# Designing a nanobody against deoxynogalonate monooxygenase

Our target is a bacterial deoxynogalonate monooxygenase.

Target sequence: MPGFEELDPKVTLADQFKTEEGPVVLVNLFTVDANEEDALVKAWSHDAAFMKTQPGYISTQLHKGIAGSSTFVNYAVWKDVESFRNAFTHPEFQHRIAQYPRTAIAKPHLFKKLAVDDHCVA

Starting nanobody, numbered sequentially like the target: QVQLQESGGGLVQAGGSLRLSCTYSGQTSDMTLMGWFRQAPGKERETVATILGWIGYAQYADAVKGRFTISRDNAKDTVYLEMNSLKPEDTAVYYCASRPLSRLDPNDFNWGQGTQVTVSS

The two are predicted to dock like this:
Amino acid sequence: MPGFEELDPKVTLADQFKTEEGPVVLVNLFTVDANEEDALVKAWSHDAAFMKTQPGYISTQLHKGIAGSSTFVNYAVWKDVESFRNAFTHPEFQHRIAQYPRTAIAKPHLFKKLAVDDHCVA
Amino acid sequence: QVQLQESGGGLVQAGGSLRLSCTYSGQTSDMTLMGWFRQAPGKERETVATILGWIGYAQYADAVKGRFTISRDNAKDTVYLEMNSLKPEDTAVYYCASRPLSRLDPNDFNWGQGTQVTVSS
């Protein structure tokens, strides 16, 4: 079972679930002991298979830290907070997150893309 | 062993308020779904409110939305149910319950003994 930490303790994931915004980006940072990296990817693959069937799912990409780092970032795009909240609170997803390796720690947080002139678009 | 103990039930007039408390031991709150359920005479036990222990996200039955609030205090190993604007149809035995998310059966809860709430008109 993974540990969870809030990226922003002043605005928790549960606080974000109370909003009505879209589209949103889930960024989920993982750390794990090096000997459990393969177990993390396997567990992630199982929960991703469930998530891609859910209404409002758009995309996901798992990234691994370079230079032998035992870190991962999942970047996922969802139609809106409601769609992600429904998938996240679904009993099937809740059961699957319990299968993550014991040393895994996750920091999930929801973002919206910003348009910053001359640099990026939303 | 997980143990759950409810308190705070009683007799109250319609429109009144009560606060139920549930103390627990033998479990962590993080990867646990905690909740309040109720059973009225001659009826099946039903969900009232649940809270995901690890993120504090609460969900409510339609019949109690806006009137009841579930909360937790992990430092005191306690889950609360604040019940406002009580109605006679809220009369029931209220049970505290918990389920580790690792359990295969999503209905396999640990149960408290229950506390009676009676709302008179």
């Amino acid at each position: 079972m993974p540990g969870f930490e809030e990226l922003d303790p002043k605005v928790t994931l549960a606080d974000q679930f109370k909003t009505e915004e879209g589209p949103v980006v889930l960024v989920n940072l993982f750390t794990v002991d090096a000997n459990e990296e393969d177990a993390l990817v396997k567990a992630w693959s199982h929960d991703a298979a469930f998530m891609k069937t859910q209404p409002g799912y758009i995309s996901t990409q798992l990234h691994k830290g370079i230079a032998g780092s035992s870190t991962f970032v999942n970047y996922a795009v969802w139609k809106d907070v409601e769609s992600f909240r429904n998938a996240f609170t679904h009993p099937e997803f809740q059961h699957r997150i319990a299968q993550y390796p014991r040393t895994a720690i996750a920091k999930p947080h929801l973002f919206k893309k910003l348009a910053v002139d001359d640099h990026c678009v939303a | 062993q997980v143990q759950l103990q409810e308190s705070g039930g009683g007799l109250v007039q319609a429109g009144g308020s009560l606060r139920l408390s549930c103390t627990y031991s033998g479990q962590t709150s993080d990867m646990t779904l905690m909740g309040w359920f109720r059973q009225a005479p001659g009826k099946e036990r039903e969900t009232v409110a649940t809270i995901l222990g690890w993120i504090g996200y609460a969900q409510y039955a339609d019949a109690v939305k806006g009137r009841f609030t579930i909360s937790r205090d992990n430092a005191k190993d306690t889950v609360y149910l604040e019940m406002n604007s009580l109605k006679p149809e809220d009369t029931a035995v209220y049970y505290c319950a918990s389920r580790p998310l690792s359990r295969l059966d999503p209905n396999d809860f640990n149960w408290g003994q229950g506390t009676q709430v009676t709302v008179s008109s």

Every structure and binding effect we discuss is a computer prediction rather than a measurement.

## 1. Positions 52 and 103

We begin with L to R at position 52, in CDR2, and R to K at position 103, in CDR3. This design scores below the starting nanobody, so we set it aside. Originally, binder L52 rests against target Q94, and binder R103 just grazes target H95. The mutant has no reliable placement on the target. A charge replacing a hydrophobic contact is a plausible cause, though we cannot separate the two mutations.

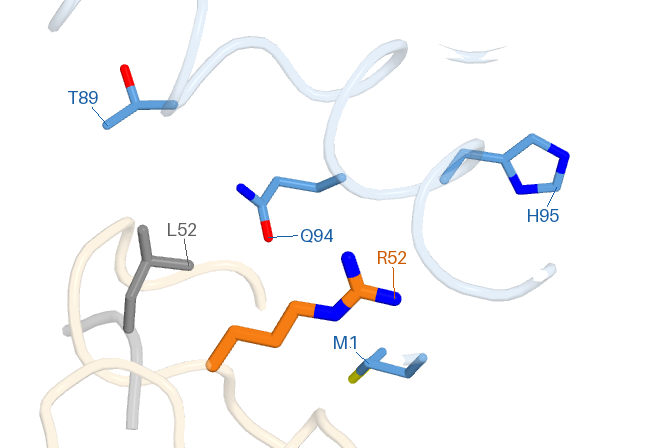
Here is L to R at position 52, with the old side chain in gray, the new one in orange, and target M1, T89, Q94 and H95 in blue. The close-ups each come from a single predicted structure, whose polar contacts are dashed; the text follows the consensus of the predictions, so the two can differ.

## 2. Positions 30 and 52

Now we try D to Y at position 30, in CDR1, and L to F at position 52. The pair is predicted to be helpful, and becomes the best design so far. Binder D30 had no stable contact, whereas Y30 hydrogen bonds to the backbone of target F4. Binder F52 keeps the contact with target Q94 and adds T89. Larger aromatic side chains seem to extend the nanobody's reach, and either could account for the gain.

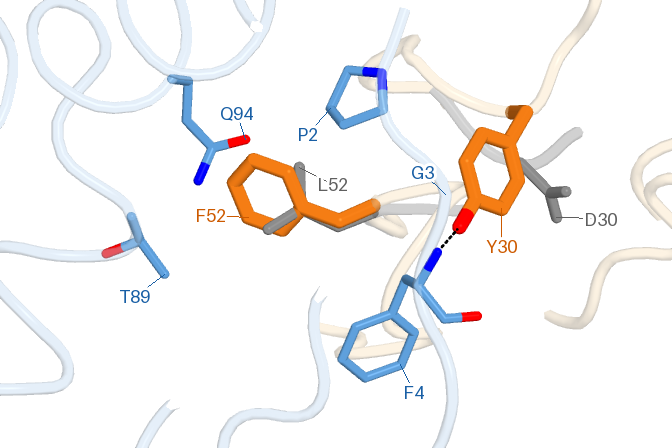
We see L to F at position 52 and D to Y at position 30, with target P2, G3, F4, T89 and Q94.

## 3. Positions 31 and 101

Next come M to S at position 31, in CDR1, and L to S at position 101, in CDR3. They score far below the best design so far. Binder M31 lay against target M1, and binder L101 against target Q94. With two serines, the binding arrangement becomes uncertain, probably because these small polar groups cannot replace the lost nonpolar surface.

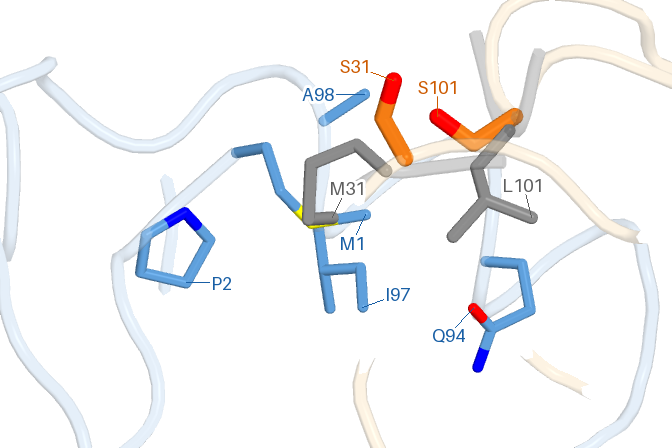
The serine mutations at positions 31 and 101 appear with target M1, P2, Q94, I97 and A98.

## 4. Positions 30, 31 and 57

Take Y to I at position 30, M to F at position 31, and Y to F at position 57, in CDR2. Together they are predicted to be very harmful. Binder Y30 supplied a hydrogen bond, M31 touched target M1, and binder Y57 spanned target A14, F17, R85 and T89. The mutant cannot be placed with confidence. Both tyrosine hydroxyls are gone and position 31 is stiffer, so we have several suspects.

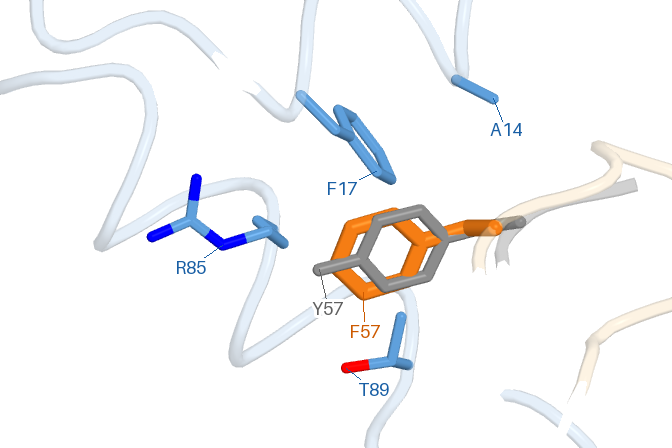
This is Y to F at position 57, among target A14, F17, R85 and T89.

## 5. Positions 28 and 56

With T to S at position 28, in CDR1, and G to R at position 56, in CDR2, the design scores below the best design so far. Neither residue at binder position 28 holds a lasting contact, and both at 56 merely brush target A14. The contacts do not explain the drop. Perhaps the loop benefits from glycine's backbone freedom.

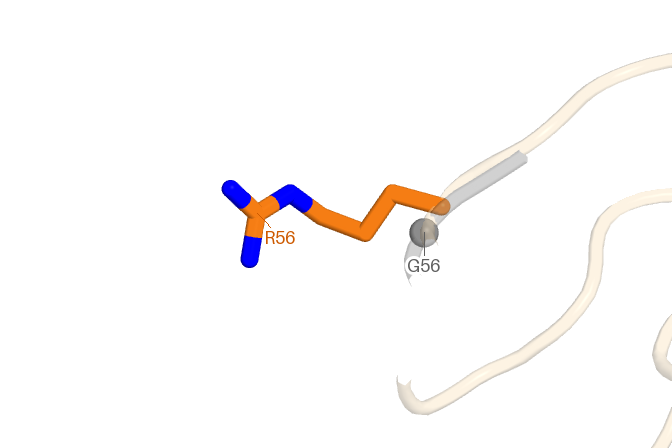
We see G to R at position 56, with no target residue near enough to draw.

## 6. Positions 55 and 57

Within CDR2, we make I to N at position 55 and Y to V at position 57. The combination is predicted to be strongly harmful. Binder I55 nestled against target F4 and F88, while Y57 covered its broad neighboring patch. Now no convincing complex emerges. Asparagine is likely a poor partner for two phenylalanines, and valine has much less reach than tyrosine.

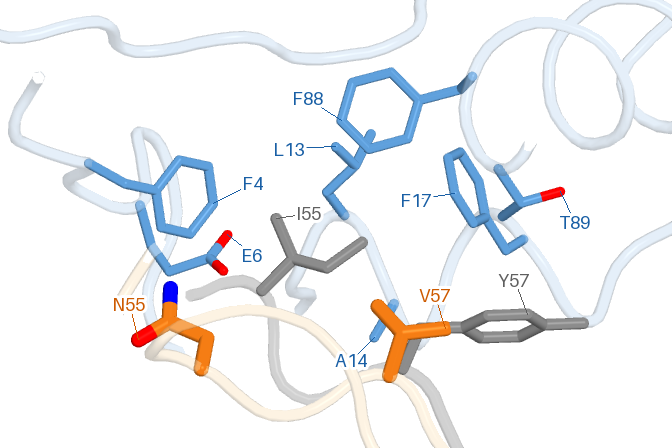
Laid onto the earlier design's pose, I to N at position 55 and Y to V at position 57 appear with target F4, L13, A14, F17, F88 and T89.

## 7. Positions 34 and 54

Here we have M to G at position 34, in CDR1, and W to N at position 54, in CDR2. This design scores far above the best design so far, and takes its place. Binder W54 touched target F4, F88 and I97 and hydrogen bonded to Q94. The smaller N54 keeps that bond and the F4 contact, gives up F88 and I97, and picks up M1.

The neighbors gain too. Binder Y30 now leans on target M1 and hydrogen bonds to the backbone of P2, and binder I55 reaches target F17. Removing the bulky tryptophan may let the loops settle better. Binder position 34 has no consistent contact before or after, but it could contribute indirectly.

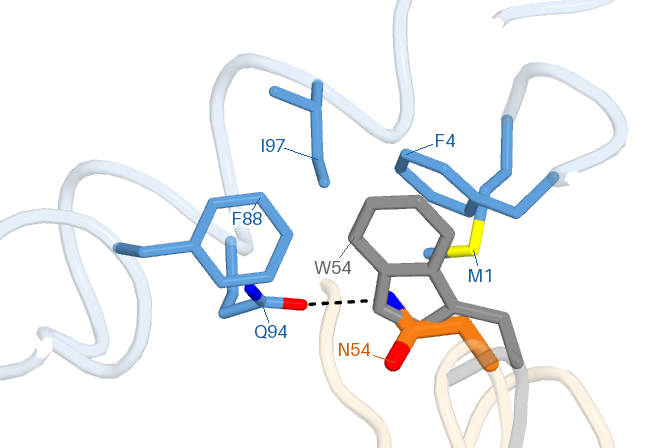
Here W to N at position 54 is shown with target M1, F4, F88, Q94 and I97.

## 8. Positions 57 and 102

We turn to Y to H at position 57 and S to I at position 102, in CDR3. The result scores far below the best design so far. Binder Y57 had its usual patch, and the backbone of S102 hydrogen bonded to target H95. The mutant's position on the target is unresolved. Histidine may be too small and polar for that patch, or the branched isoleucine may disturb the backbone bond.

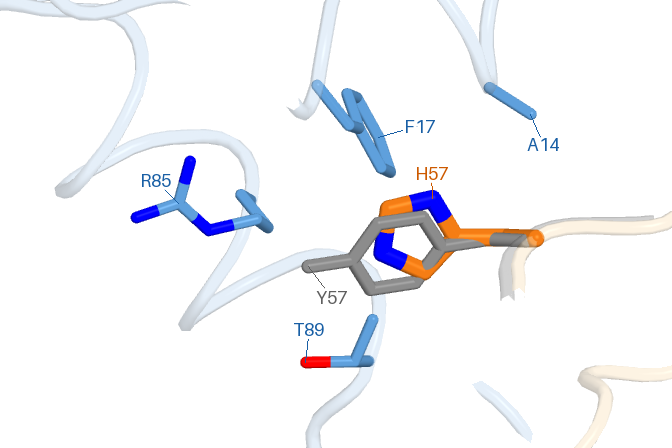
With the variant overlaid on the earlier pose, we see Y to H at position 57 beside target A14, F17, R85 and T89.

## 9. Positions 57 and 101

What about Y to W at position 57 and L to W at position 101? These are predicted to be very harmful. Binder W57 keeps target F17 and R85 and adds K18, but loses A14 and T89. Binder W101 trades target M1 and Q94 for H95 and A98, while still hydrogen bonding to H95 through its backbone.

Elsewhere, binder Y30 loses its bond to target F4, and binder S102 its bond to target H95. The big rings appear to gain contacts by displacing better ones.

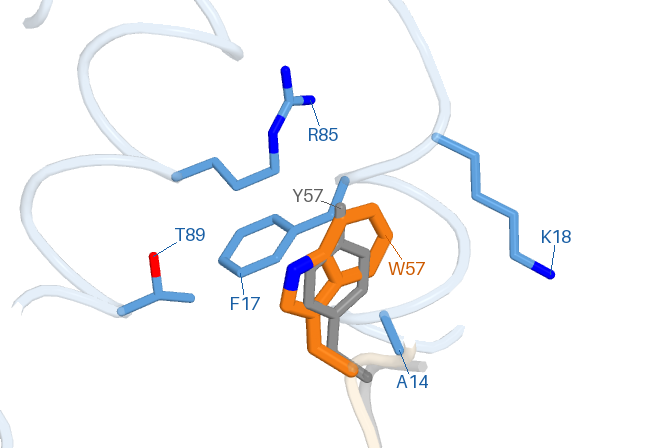
This view shows Y to W at position 57 with target A14, F17, K18, R85 and T89.

## 10. Positions 30 and 52

Consider Y to I at position 30 and F to L at position 52. The design scores below the best design so far. Binder I30 still touches target M1 but cannot make tyrosine's hydrogen bonds to the backbone of P2 and F4. Binder L52 retains target T89 and Q94, and binder M31 gains target A98. The missing bonds are therefore the likelier explanation.

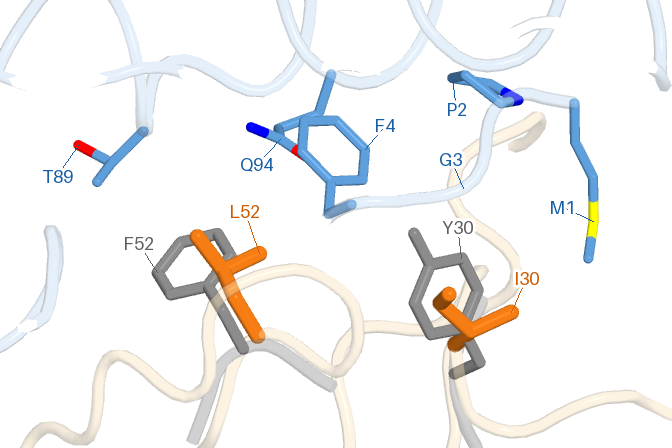
Y to I at position 30 and F to L at position 52 are drawn with target M1, P2, G3, F4, T89 and Q94.

## 11. Positions 28, 103 and 107

We combine T to S at position 28 with two CDR3 mutations, R to S at position 103 and N to D at position 107. The trio is predicted to be helpful, and we carry all three forward. Binder positions 28 and 107 stay without persistent contacts, and position 103 swaps a faint touch on target H95 for one on P91. That hardly explains the gain. The more negative charge or a change in loop shape might matter.

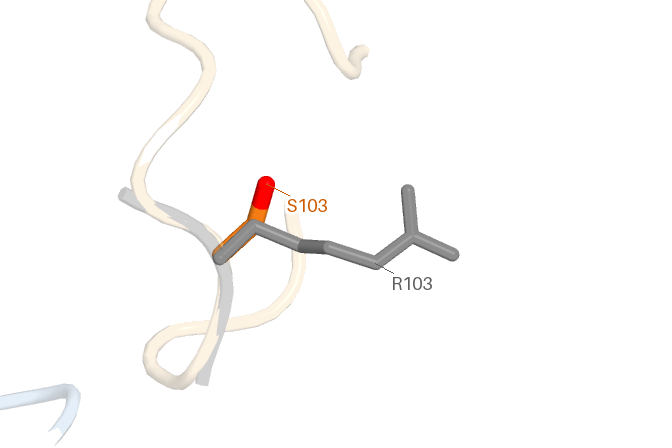
Here is R to S at position 103, with no target residue close enough to include.

## 12. Positions 56 and 57

Pairing G to R at position 56 with Y to S at position 57 puts us far below the best design so far. Binder G56 only skimmed target A14, while Y57 lay across A14, F17, R85 and T89. No dependable arrangement remains. The nanobody could still be placed with R56 in design 5, so we suspect the lost ring, although the backgrounds differ.

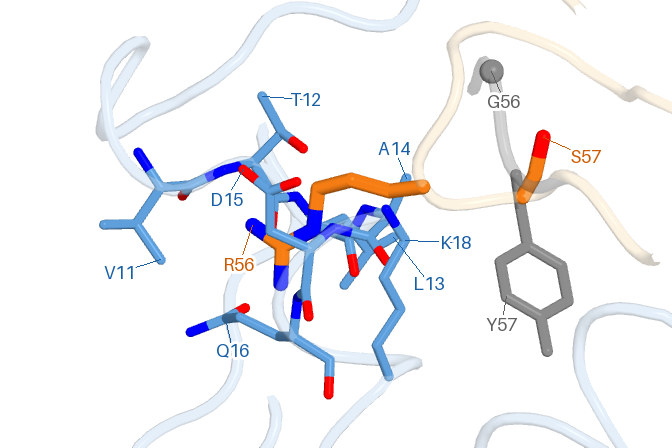
Superimposed on the earlier pose, G to R at position 56 and Y to S at position 57 appear near target L13, A14, D15, Q16 and K18.

## 13. Positions 55 and 57

Our next mutations, I to G at position 55 and Y to T at position 57, are predicted to be severely harmful. In the best design so far, binder I55 fits among target F4, L13, F17 and F88, with binder Y57 sharing F17. The mutant finds no trustworthy fit. Shrinking both side chains presumably leaves this hydrophobic surface uncovered.

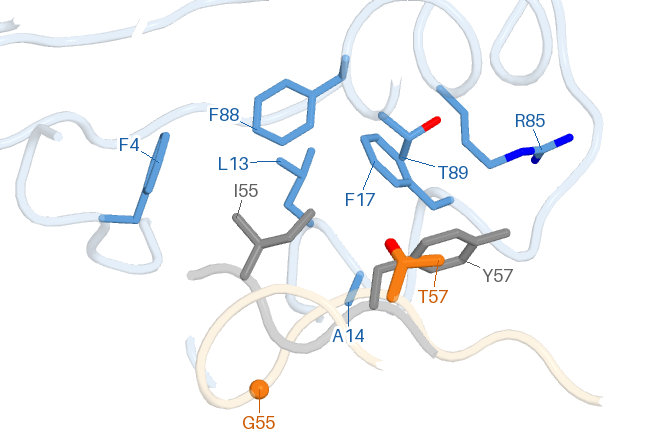
I to G at position 55 and Y to T at position 57 are laid onto the earlier pose, with target F4, L13, A14, F17, R85, F88 and T89.

## 14. Positions 31 and 54

Now take M to W at position 31 and N to I at position 54. This design falls far below the best design so far. Binder W31 adds target P2 to its M1 contact. Binder I54 keeps target F4 but loses the hydrogen bond to Q94. Meanwhile, binder Y30 and L101 both lose target M1, and Y30 loses its bond to P2. Crowding at the target's N-terminus and the missing Q94 bond could both contribute.

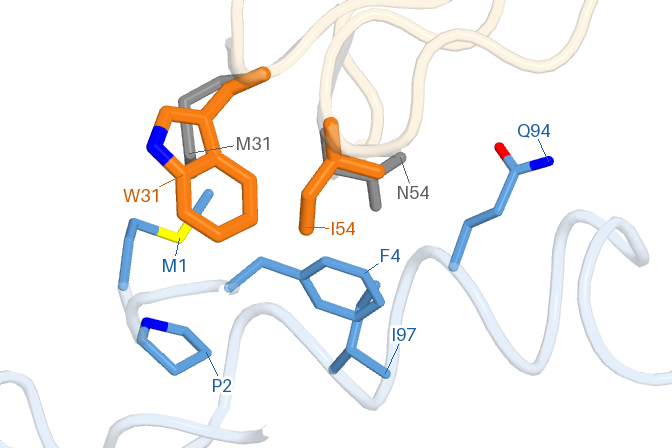
We see N to I at position 54 and M to W at position 31, with target M1, P2, F4, Q94 and I97.

## 15. Positions 52, 102 and 104

We make F to I at position 52, S to A at position 102, and L to I at position 104. The set is predicted to be very harmful. Binder I52 keeps target T89 but loses Q94, and binder A102 lacks the backbone bond to target H95. Binder L104 sat against target P91, E92 and H95, whereas I104 holds none of them. Binder L101 also loses target M1. Even conservative substitutions seem able to loosen the fit along this helix.

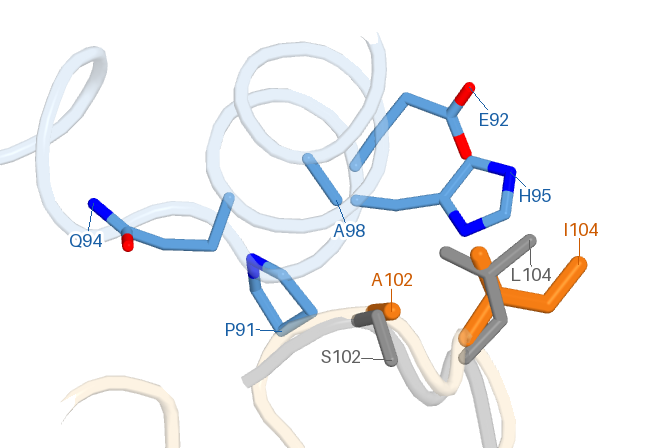
S to A at position 102 and L to I at position 104 appear with target P91, E92, Q94, H95 and A98.

## 16. Positions 55, 56 and 104

With I to P at position 55, G to L at position 56, and L to F at position 104, we score far below the best design so far. Binder I55 occupied the hydrophobic patch, G56 grazed target A14, and binder L104 met target P91, E92 and H95. We now have no credible binding geometry. Proline followed by leucine may distort CDR2, and phenylalanine may fit the helix poorly.

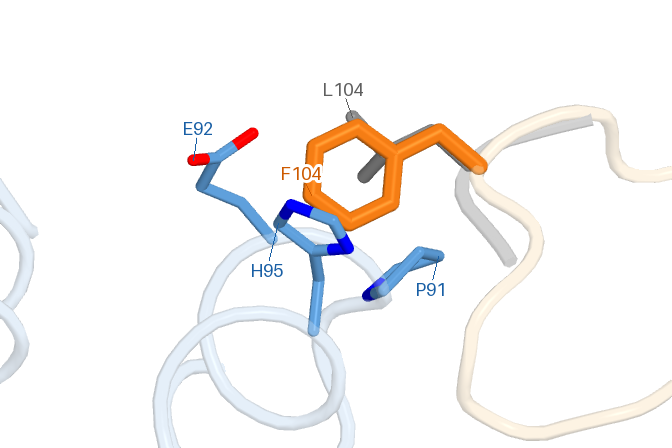
Overlaid on the earlier pose, L to F at position 104 is shown with target P91, E92 and H95.

## 17. Positions 30 and 101

Next, Y to A at position 30 and L to N at position 101 are predicted to be strongly harmful. Binder A30 loses the bonds to target P2 and F4 and scarcely reaches M1. Binder N101 only brushes target M1, Q94 and H95, where leucine sat firmly against M1 and Q94. Binder L104 also loses target P91. Both CDR1 and CDR3 appear to lose their grip.

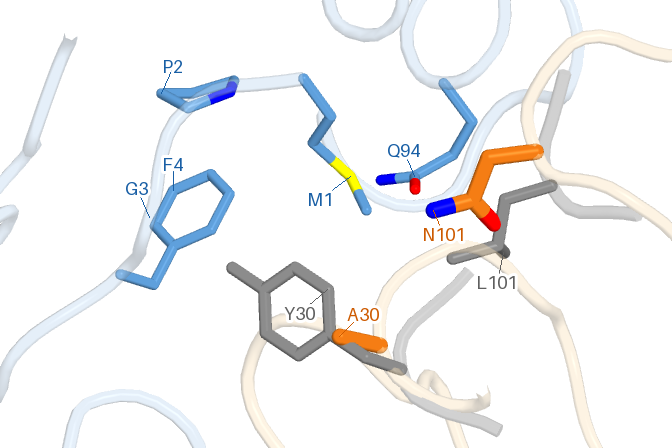
Here are L to N at position 101 and Y to A at position 30, with target M1, P2, G3, F4 and Q94.

## 18. Positions 54 and 57

We try N to E at position 54 and Y to W at position 57. The pair scores far below the best design so far. Binder N54 touched target F4 and hydrogen bonded to Q94, and binder Y57 covered target A14, F17, R85 and T89. The mutant's placement is uncertain. A charge beside target F4 may be costly, and W57 also featured in the poorly scoring design 9.

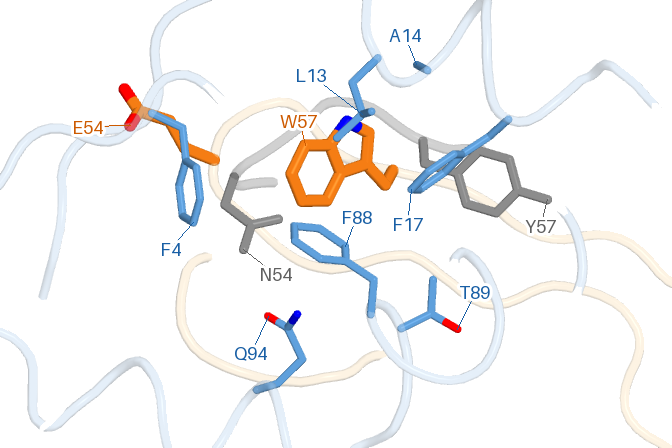
On the earlier design's pose, N to E at position 54 and Y to W at position 57 appear with target F4, L13, A14, F17, F88, T89 and Q94.

## What the predictions favor

Our best overall is design 11, which scores far above the start and has a confidently modelled interface. It carries S28, Y30, G34, F52, N54, S103 and D107.

Its sequence: QVQLQESGGGLVQAGGSLRLSCTYSGQSSYMTLGGWFRQAPGKERETVATIFGNIGYAQYADAVKGRFTISRDNAKDTVYLEMNSLKPEDTAVYYCASRPLSSLDPDDFNWGQGTQVTVSS

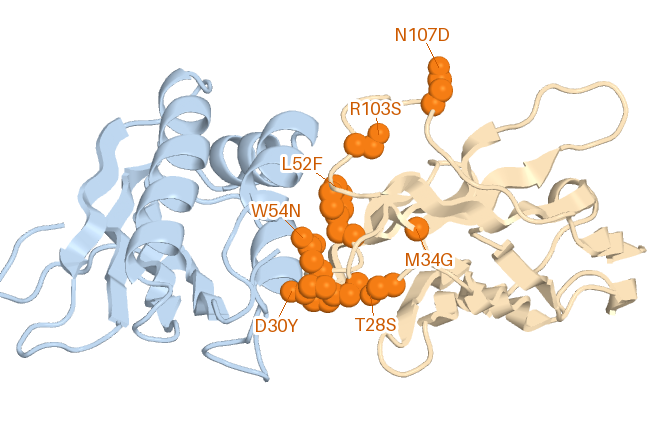
The whole final complex shows the target in pale blue, the binder in pale orange, and side chains that differ from the start as orange spheres.

Because mutations came in groups, our lessons about single positions are inferences. In CDR2, the predictions favor hydrophobic I55 against target F4, L13, F17 and F88, and binder Y57 across target A14, F17, R85 and T89. Every design replacing that tyrosine scores far lower. Around target Q94, they favor binder F52 for packing and a compact, neutral hydrogen-bonding residue, N54.

At the target's N-terminus, they favor binder Y30, which hydrogen bonds to the backbone of target P2 and F4, and flexible binder M31 against target M1. In CDR3, they favor leucines at 101 and 104, with serine at 102 and its backbone bond to target H95.

They argue against charges at binder positions 52 and 54, bulky rings at 31 and 101, replacing glycine 56, and small or polar substitutes at 55 and 101. This target appears to want closely fitted hydrophobic side chains that leave its hydrogen bonds to the nanobody intact.